The target was a DNA primase/nucleoside triphosphatase C-terminal domain-containing protein from Lactobacillaceae.

Target sequence: MGWYKGRYVMNHRTLSQWFDASRHKKDNYFRIRNRDQADKNVVKFVYSPNVVKNRRLYAPCATVYKYYLEYCDQQGITPLGNRQFKKNMQLLGFVYQKHHRFYAGYYQNKVTTAYKNIGIRSQTKNK

Starting minibinder sequence: RRRLERALTRILRRFQYILSNGSPDEVRAAFAALMARVFDLGEAAGEYDLLDLYPYVADAMYDDYLAHVMGNPVYEGGQEEEDDQ

Predicted structure:
Amino acid sequence: MGWYKGRYVMNHRTLSQWFDASRHKKDNYFRIRNRDQADKNVVKFVYSPNVVKNRRLYAPCATVYKYYLEYCDQQGITPLGNRQFKKNMQLLGFVYQKHHRFYAGYYQNKVTTAYKNIGIRSQTKNK
Amino acid sequence: RRRLERALTRILRRFQYILSNGSPDEVRAAFAALMARVFDLGEAAGEYDLLDLYPYVADAMYDDYLAHVMGNPVYEGGQEEEDDQ
């Protein structure tokens, strides 16, 4: 963890330091529920690299479903419809909120539906 | 189980090497492969405690890399704490 942006050099941190830091920061990690009862491909989606499981994050439902569809397309999987996907997300413990105000991204300064406990990494390409 | 933990640790060490030496595209591809591998190994072994720790460590490593190369990571829904604090 770099404590000052621009002066942070994290490529050389030892694995031991990563484990120690992670154990102390684990309080924000969201542990999914009911995984054996949920659609396996939805579970795989929430472990995919664009998804972060964090109790302090919210993501717009439309954005989450868009990334799920992209994930399924990349994996060659037939996706669930939005209603079935939402049921599985709620089963896993991602709390649905009908009215959530967002402060960044496509929904900046807008109120829309959201899942709590999940973040979606922005696809900022630095190519 | 010890063998699984060792295998997962080896995967993280490989990722650490790629973070230090790889291009941004190589890092992103390695991260995606890592998360898929950790999931498959944890599911096959039924070791769900490891599916908490190792993915979290990998997420932290990747977010730290993104902060290094492009500033703090940006989430599609925004962040509760600001990148500028």
């Amino acid at each position: 963890m770099g404590w000052y942006k621009g002066r942070y050099v994290m490529n050389h941190r030892t694995l031991s330091q990563w484990f120690d830091a992670s154990r102390h920061k684990k309080d924000n990690y969201f542990r999914i529920r009911n995984r054996d009862q949920a659609d396996k491909n939805v579970v795989k989606f929430v472990y995919s690299p664009n998804v972060v499981k964090n109790r302090r994050l919210y993501a717009p439902c439309a954005t989450v479903y868009k990334y799920y569809l992209e994930y399924c397309d990349q994996q060659g999987i037939t996706p669930l419809g939005n209603r079935q996907f939402k049921k599985n997300m709620q089963l896993l413990g991602f709390v649905y909120q009908k009215h959530h105000r967002f402060y960044a991204g496509y929904y900046q300064n807008k109120v829309t539906t959201a899942y709590k406990n999940i973040g979606i990494r922005s696809q900022t390409k630095n190519k | 189980r010890r063998r699984l933990e060792r295998a997962l640790t080896r995967i993280l060490r490989r990722f650490q090497y790629i973070l230090s030496n790889g291009s941004p595209d190589e890092v992103r591809a390695a991260f995606a492969a890592l998360m898929a591998r950790v999931f498959d190994l944890g599911e096959a072994a039924g070791e769900y405690d490891l599916l908490d720790l190792y993915p979290y460590v990998a997420d932290a490593m990747y977010d730290d890399y993104l902060a290094h190369v492009m500033g703090n990571p940006v989430y599609e829904g925004g962040q509760e704490e600001e990148d500028d604090q």

All structures and binding changes described here came from computational modelling of the interface, not from measurement.

The first design, A32→W + Y75→F + E76→W, was predicted to bind more weakly than the starting binder. In the binder's C-terminal loop, Y75 had rested against target V52, L57, I120 and R121, whereas phenylalanine kept only R121. E76 had hydrogen-bonded to target Y67 and paired backbones with I120, but tryptophan only grazed the surface, and the backbone bond from binder V74 to target S122 also disappeared. Position 32 still met target P49. A loosened loop was the likely cause, though no mutation was isolated. The starting binder remained the working design.

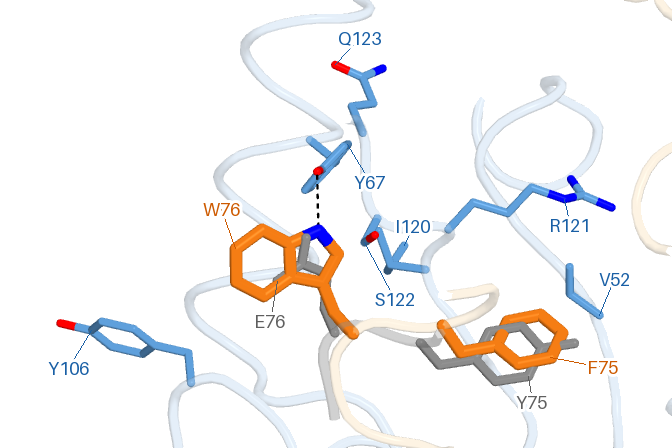
E76→W and Y75→F near target V52, Y67, I120, R121 and S122, with old side chains in gray, new ones in orange and target residues in blue. Throughout, dashed lines are the polar contacts of just the one model drawn; some don't hold up in repeat predictions, and the text doesn't count them.

F31→L, in the binder's second helix, reduced predicted binding. Phenylalanine had spanned target P49 and R121, while leucine reached only P49. An aromatic face can lie against an arginine side chain, and its loss apparently outweighed new contacts elsewhere with target Y8 and D36.

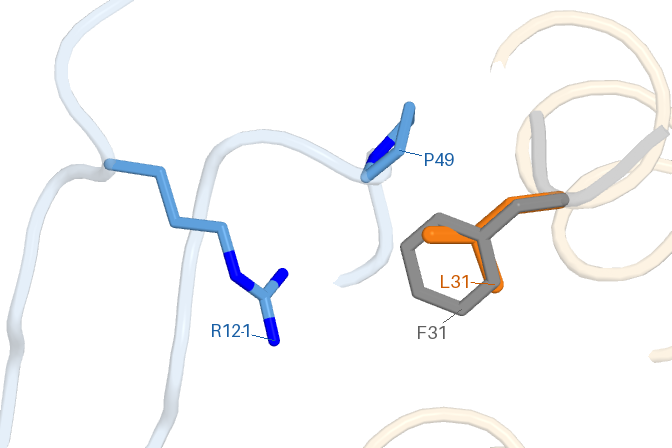
F31→L beside target P49 and R121.

For D52→Y + N72→D + G77→W, the predicted effect was negative. Tyrosine at binder position 52 stayed against target Y29 and R31 but could not keep the salt bridge to R31. Position 72 had no lasting contact in either form. W77 spread over a patch including target P60, T63, Y106 and I120, yet the binder repositioned and lost contacts with target R13, L15 and Y47. The added surface may have come at the expense of the existing fit.

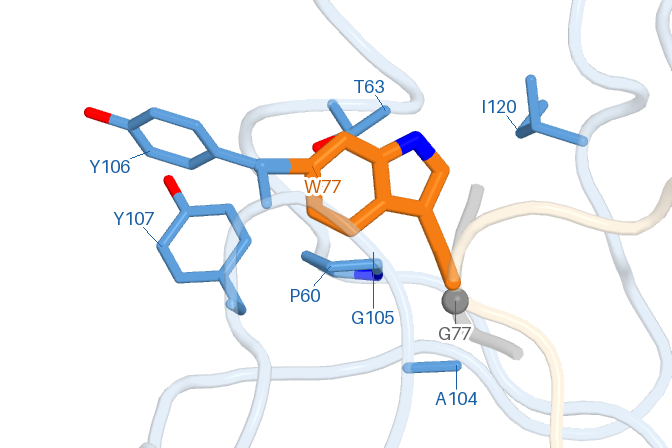
G77→W among target P60, T63, Y106, Y107 and I120.

With Y48→K, the binder was predicted to bind more weakly. The tyrosine, in its third helix, had leaned against target R35, whereas lysine found no stable partner. Trading an aromatic ring for a positive charge probably suited this arginine poorly.

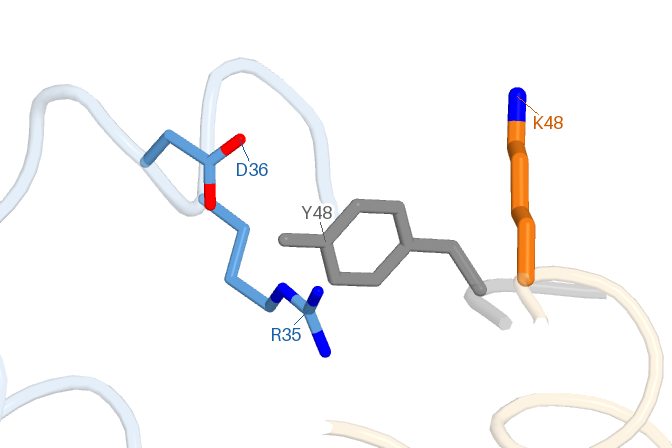
Y48→K near target R35 and D36.

L19→G left predicted binding essentially unchanged. This first-helix leucine had made no persistent contact, so there was little to lose. Glycine only brushed target M10, while nearby binder residues picked up target V9, M10 and N11. The mutation was not retained.

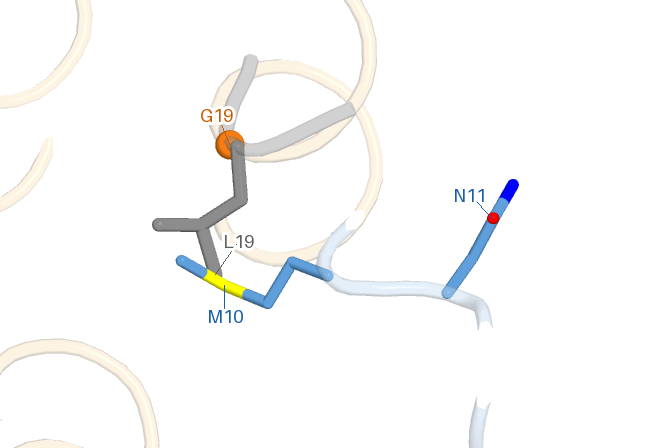
L19→G near target M10 and N11.

The predicted effect of E80→A was neutral. The loop glutamate had only skirted target R56 and Y58, while alanine settled against both and formed a backbone hydrogen bond with R56. The binder also moved, with its first helix gaining target Y8 and giving up contacts with R13 and L15. These exchanges seemed to cancel, and the working design stayed the same.

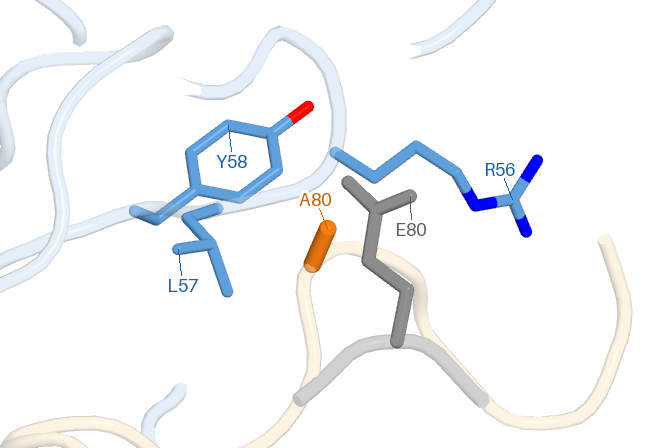
E80→A alongside target R56, L57 and Y58.

V57→S + A60→I + Y65→L was predicted to bind much more weakly, and the binder could not be placed reliably on the target. In its third helix, V57 and A60 had covered target F19 and W18, respectively, while Y65 had no regular partner. A polar serine or a branched isoleucine might have disturbed this aromatic patch, but individual effects could not be separated.

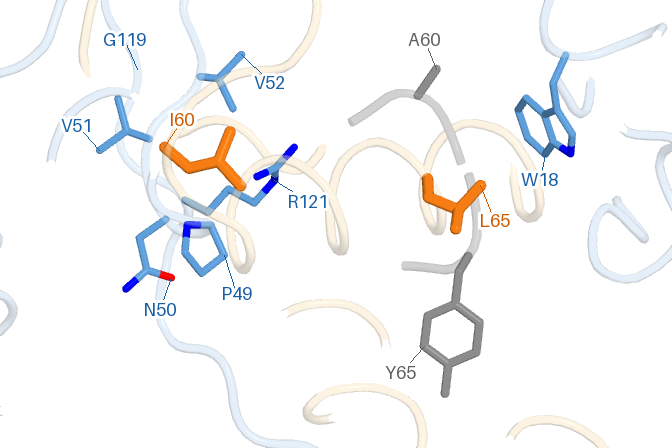
A60→I and Y65→L, laid onto the earlier design's pose, with target W18, P49, V51, V52 and R121.

Predicted binding was sharply reduced by Y54→K + M70→S + E80→R, again with no dependable binding arrangement. Binder Y54 had lain against target F19, whereas M70 had only a marginal contact with target T124, as did E80 with target R56 and Y58. Putting lysine against a hydrophobic ring was a plausible cause, although arginine near target R56 could also have contributed.

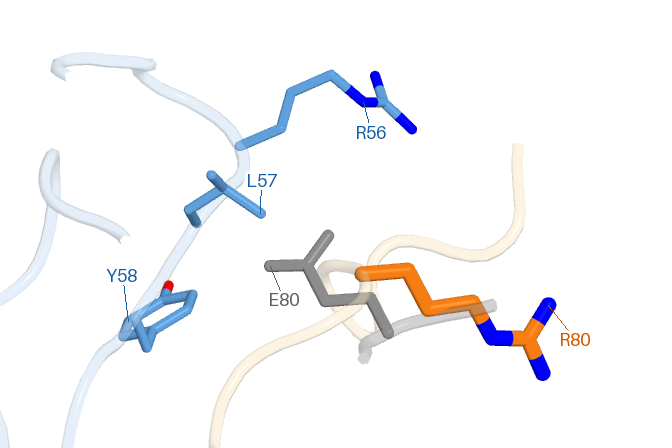
E80→R near target R56, L57 and Y58.

E80→T made no appreciable difference to predicted binding and was not kept. Threonine did not engage the target, and the first helix moved toward target Y8 much as it had with E80→A. Together, these designs suggested that the glutamate at position 80 contributed little.

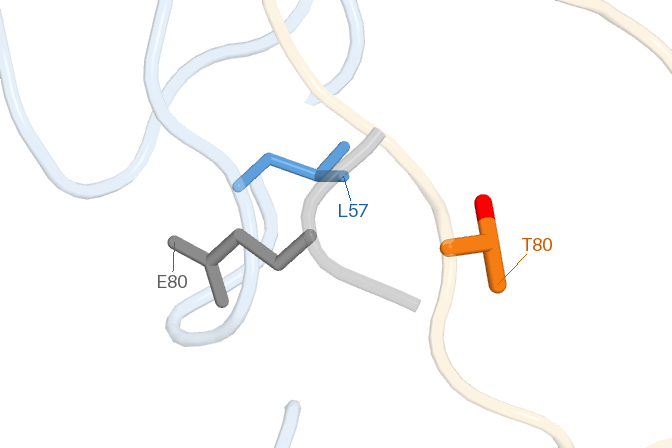
E80→T near target L57, with the old binder laid onto the new pose.

M35→K + D59→N + D64→S was predicted to bind more tightly and became the working design. In the second helix, M35 had scarcely reached target Y47, whereas lysine hydrogen-bonded to the backbone of target S48 and lay against P49. In the third, N59 replaced a salt bridge to target R121 with a hydrogen bond. S64 stayed against target W18 but gave up the aspartate's contacts with Y8 and M10. The new backbone bond, or removal of a charge beside the tryptophan, may have helped, but neither was tested alone.

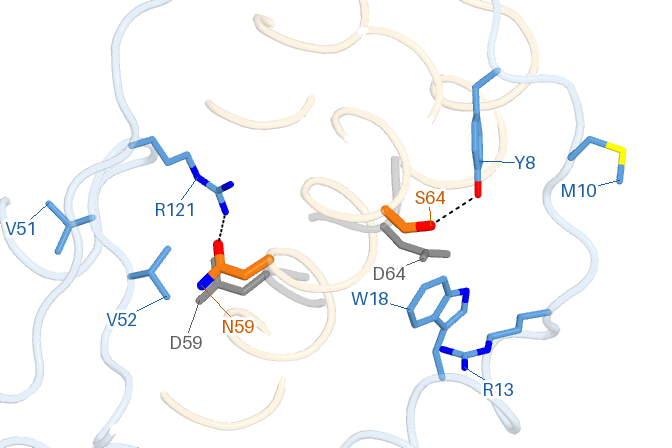
D64→S and D59→N with target Y8, M10, W18 and R121.

E76→Q had a negative predicted effect relative to the new working design. Glutamine preserved the loop's hydrogen bonds to target I120 and S122 but no longer touched T63. Elsewhere, binder K35 lost its bond to target S48. Because the side chains are similar in size, the result suggested that the negative charge mattered near this basic target.

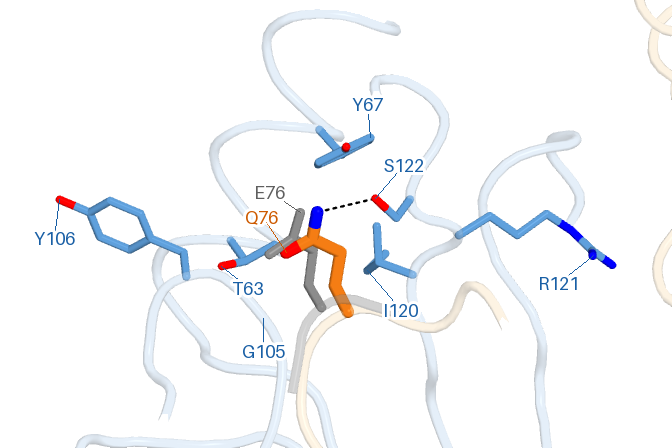
E76→Q among target T63, Y67, I120, R121 and S122.

Predicted binding was unchanged by A60→E, which was not carried forward. Glutamate maintained alanine's contact with target W18 and added a salt bridge to target K25. The cost of stripping water from the charged groups may have offset the new pairing.

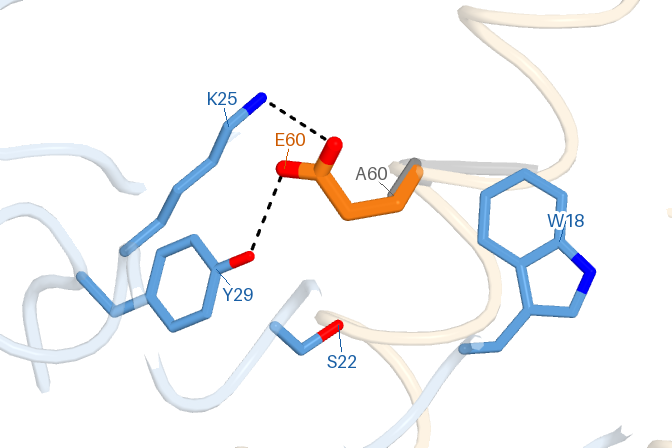
A60→E near target W18, S22, K25 and Y29.

P55→D was predicted to bind much more tightly, and it was added to the working design. Proline, within the binder's third helix, had made no sustained contact. Aspartate hydrogen-bonded to target Y29, lay against Y47 and formed a salt bridge with K53, while binder D52 shifted its packing from target R31 to Y29. The carboxylate appeared well matched to a site offering both a hydrogen-bond donor and a positive charge. Removing proline may also have steadied the helix by restoring a backbone NH.

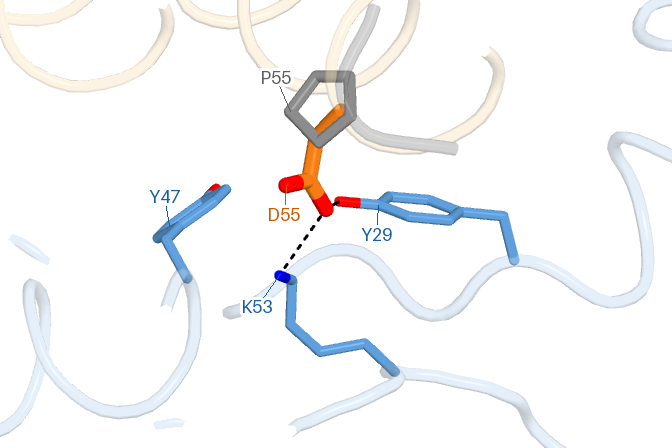
P55→D with target Y29, Y47 and K53.

Q79→D had a neutral predicted effect and was not adopted. Both side chains at this loop position only skimmed target L57, and neighbouring binder E80 lost its contact with target R56. Unlike D55, this aspartate found no charged partner, which probably explained why it added nothing.

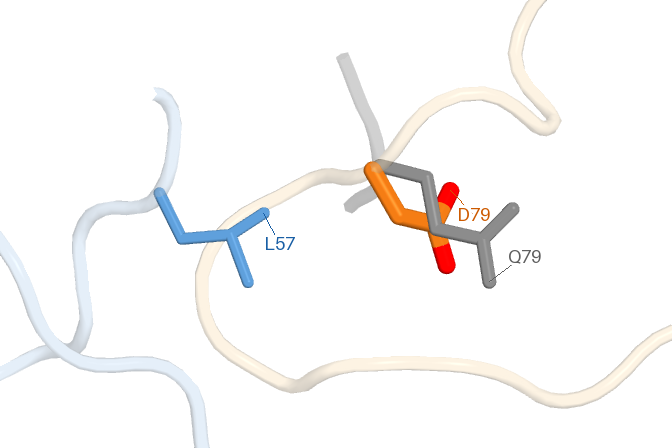
Q79→D near target L57.

The design carrying V57→F was predicted to bind more weakly. Phenylalanine still met target F19, as valine had, but contacts rearranged elsewhere. Binder Q16, L19 and F39 lost target R13, M10 and V43, respectively, while new contacts formed with target Y8, R31 and V51. The larger ring may have crowded an already well-filled position.

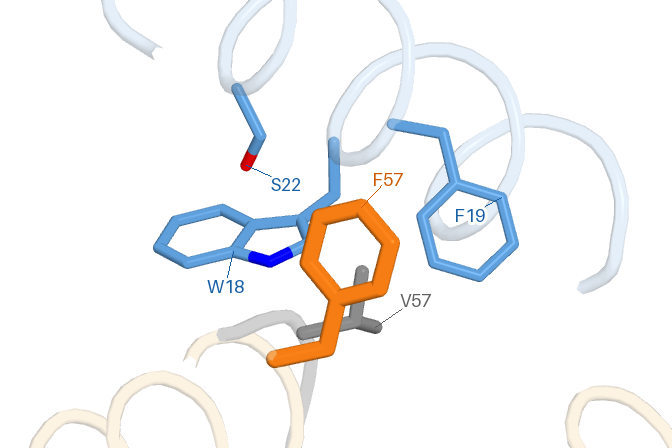
V57→F beside target W18, F19 and S22.

L51→V also reduced predicted binding. Both residues, early in the third helix, touched target Y47, so the contacts did not explain the difference. Valine's shorter reach or lower helix propensity could have been responsible.

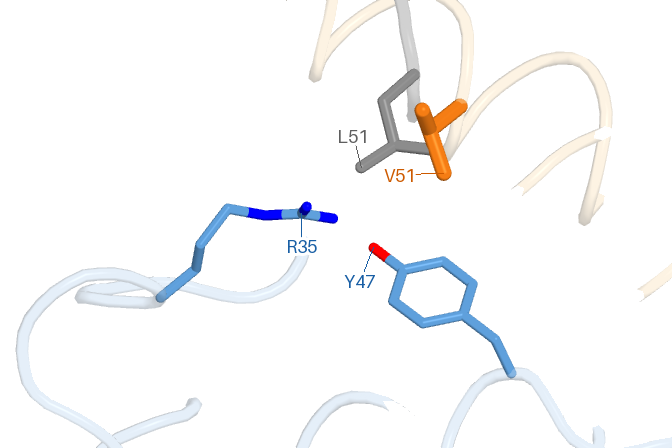
L51→V near target R35 and Y47.

The predicted effect of L19→I + S20→N + H68→N was negative. Binder position 19 moved from target M10 to W3 and Y8. N20 kept serine's hydrogen bond to the target Y8 backbone and added contact with R7, while position 68 left target Y8 for W3. Meanwhile, binder L12 lost target L15, and Q16 lost its bond to the target R13 backbone. The first helix seemed to have adopted a less favorable fit, though no single mutation could be blamed.

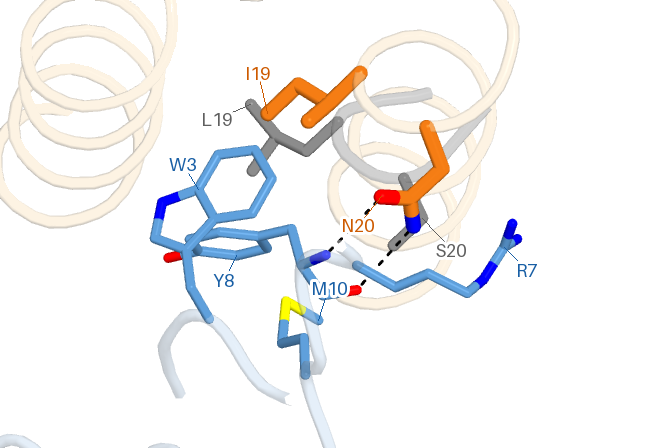
S20→N and L19→I with target W3, R7, Y8 and M10.

R13→A + F31→H + D63→S was predicted to bind far more weakly and gave no credible model of the complex. Binder R13 had rested on target L15, F31 had bridged target P49 and R121, and D63 had formed a salt bridge with R121. Altering both of these R121 partners together may have been especially costly. This agreed with F31→L, although the mutations here were not separated.

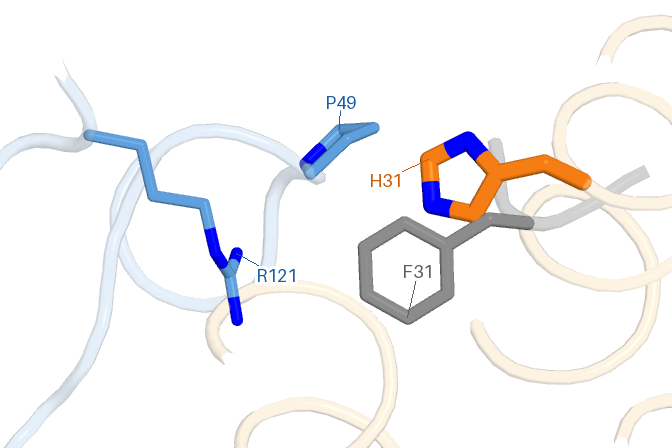
F31→H, laid onto the earlier design's pose, beside target P49 and R121.

A32→Q left predicted binding about the same and was not retained. Glutamine made fuller contact with target P49 than alanine had, but binder F31 lost target R121 and V74 lost a hydrogen bond to target S122. A close approach between the positive charges of binder K35 and target R121 was also relieved, so gains and losses may have balanced.

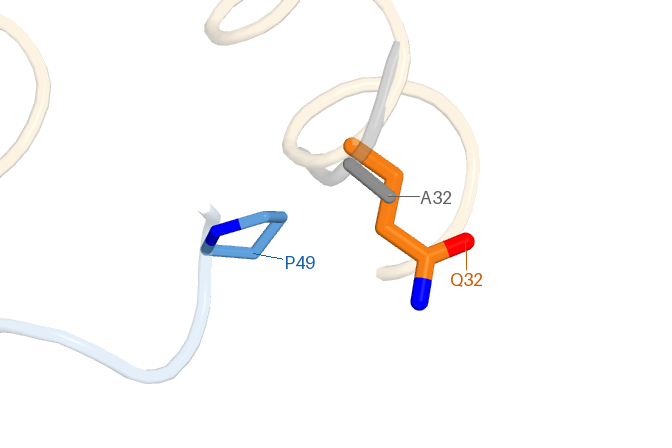
A32→Q beside target P49.

The best design overall combined M35→K + P55→D + D59→N + D64→S. It was predicted to bind much more tightly than the starting binder, with a confidently modelled interface.

Final sequence: RRRLERALTRILRRFQYILSNGSPDEVRAAFAALKARVFDLGEAAGEYDLLDLYDYVANAMYDSYLAHVMGNPVYEGGQEEEDDQ

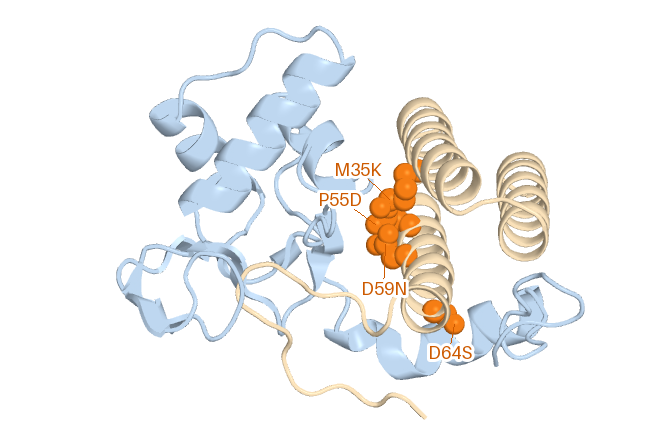
The final complex, with the target in pale blue, the binder in pale orange and side chains that differ from the start as orange spheres.

Overall, the predictions favored a hydrophobic face on the binder's third helix, bordered by well-placed polar groups. Y54, V57, A60 and M61 covered target W18 and F19, with valine preferred to phenylalanine at 57. Binder F39 and L51 met target Y47, with leucine preferred to valine at 51. Aromatic rings were favored beside target arginines, namely F31 at R121 and Y48 at R35. The clearest single gain was aspartate at 55, facing target Y29, Y47 and K53, and K35, N59 and S64 were favored as a set. Binder D63 paired with target R121, while loop residues V74, Y75 and E76 held the target's I120–S122 stretch, with glutamate preferred to glutamine at 76.

The predictions disfavored losing those aromatic rings or adding bulk at position 57, and designs with tryptophan at loop position 76 or 77 fared worse, though always alongside other mutations. Binder positions 19, 32, 60, 79 and 80 tolerated the single substitutions tried without gain, so an extra contact or salt bridge was not by itself enough to improve predicted binding.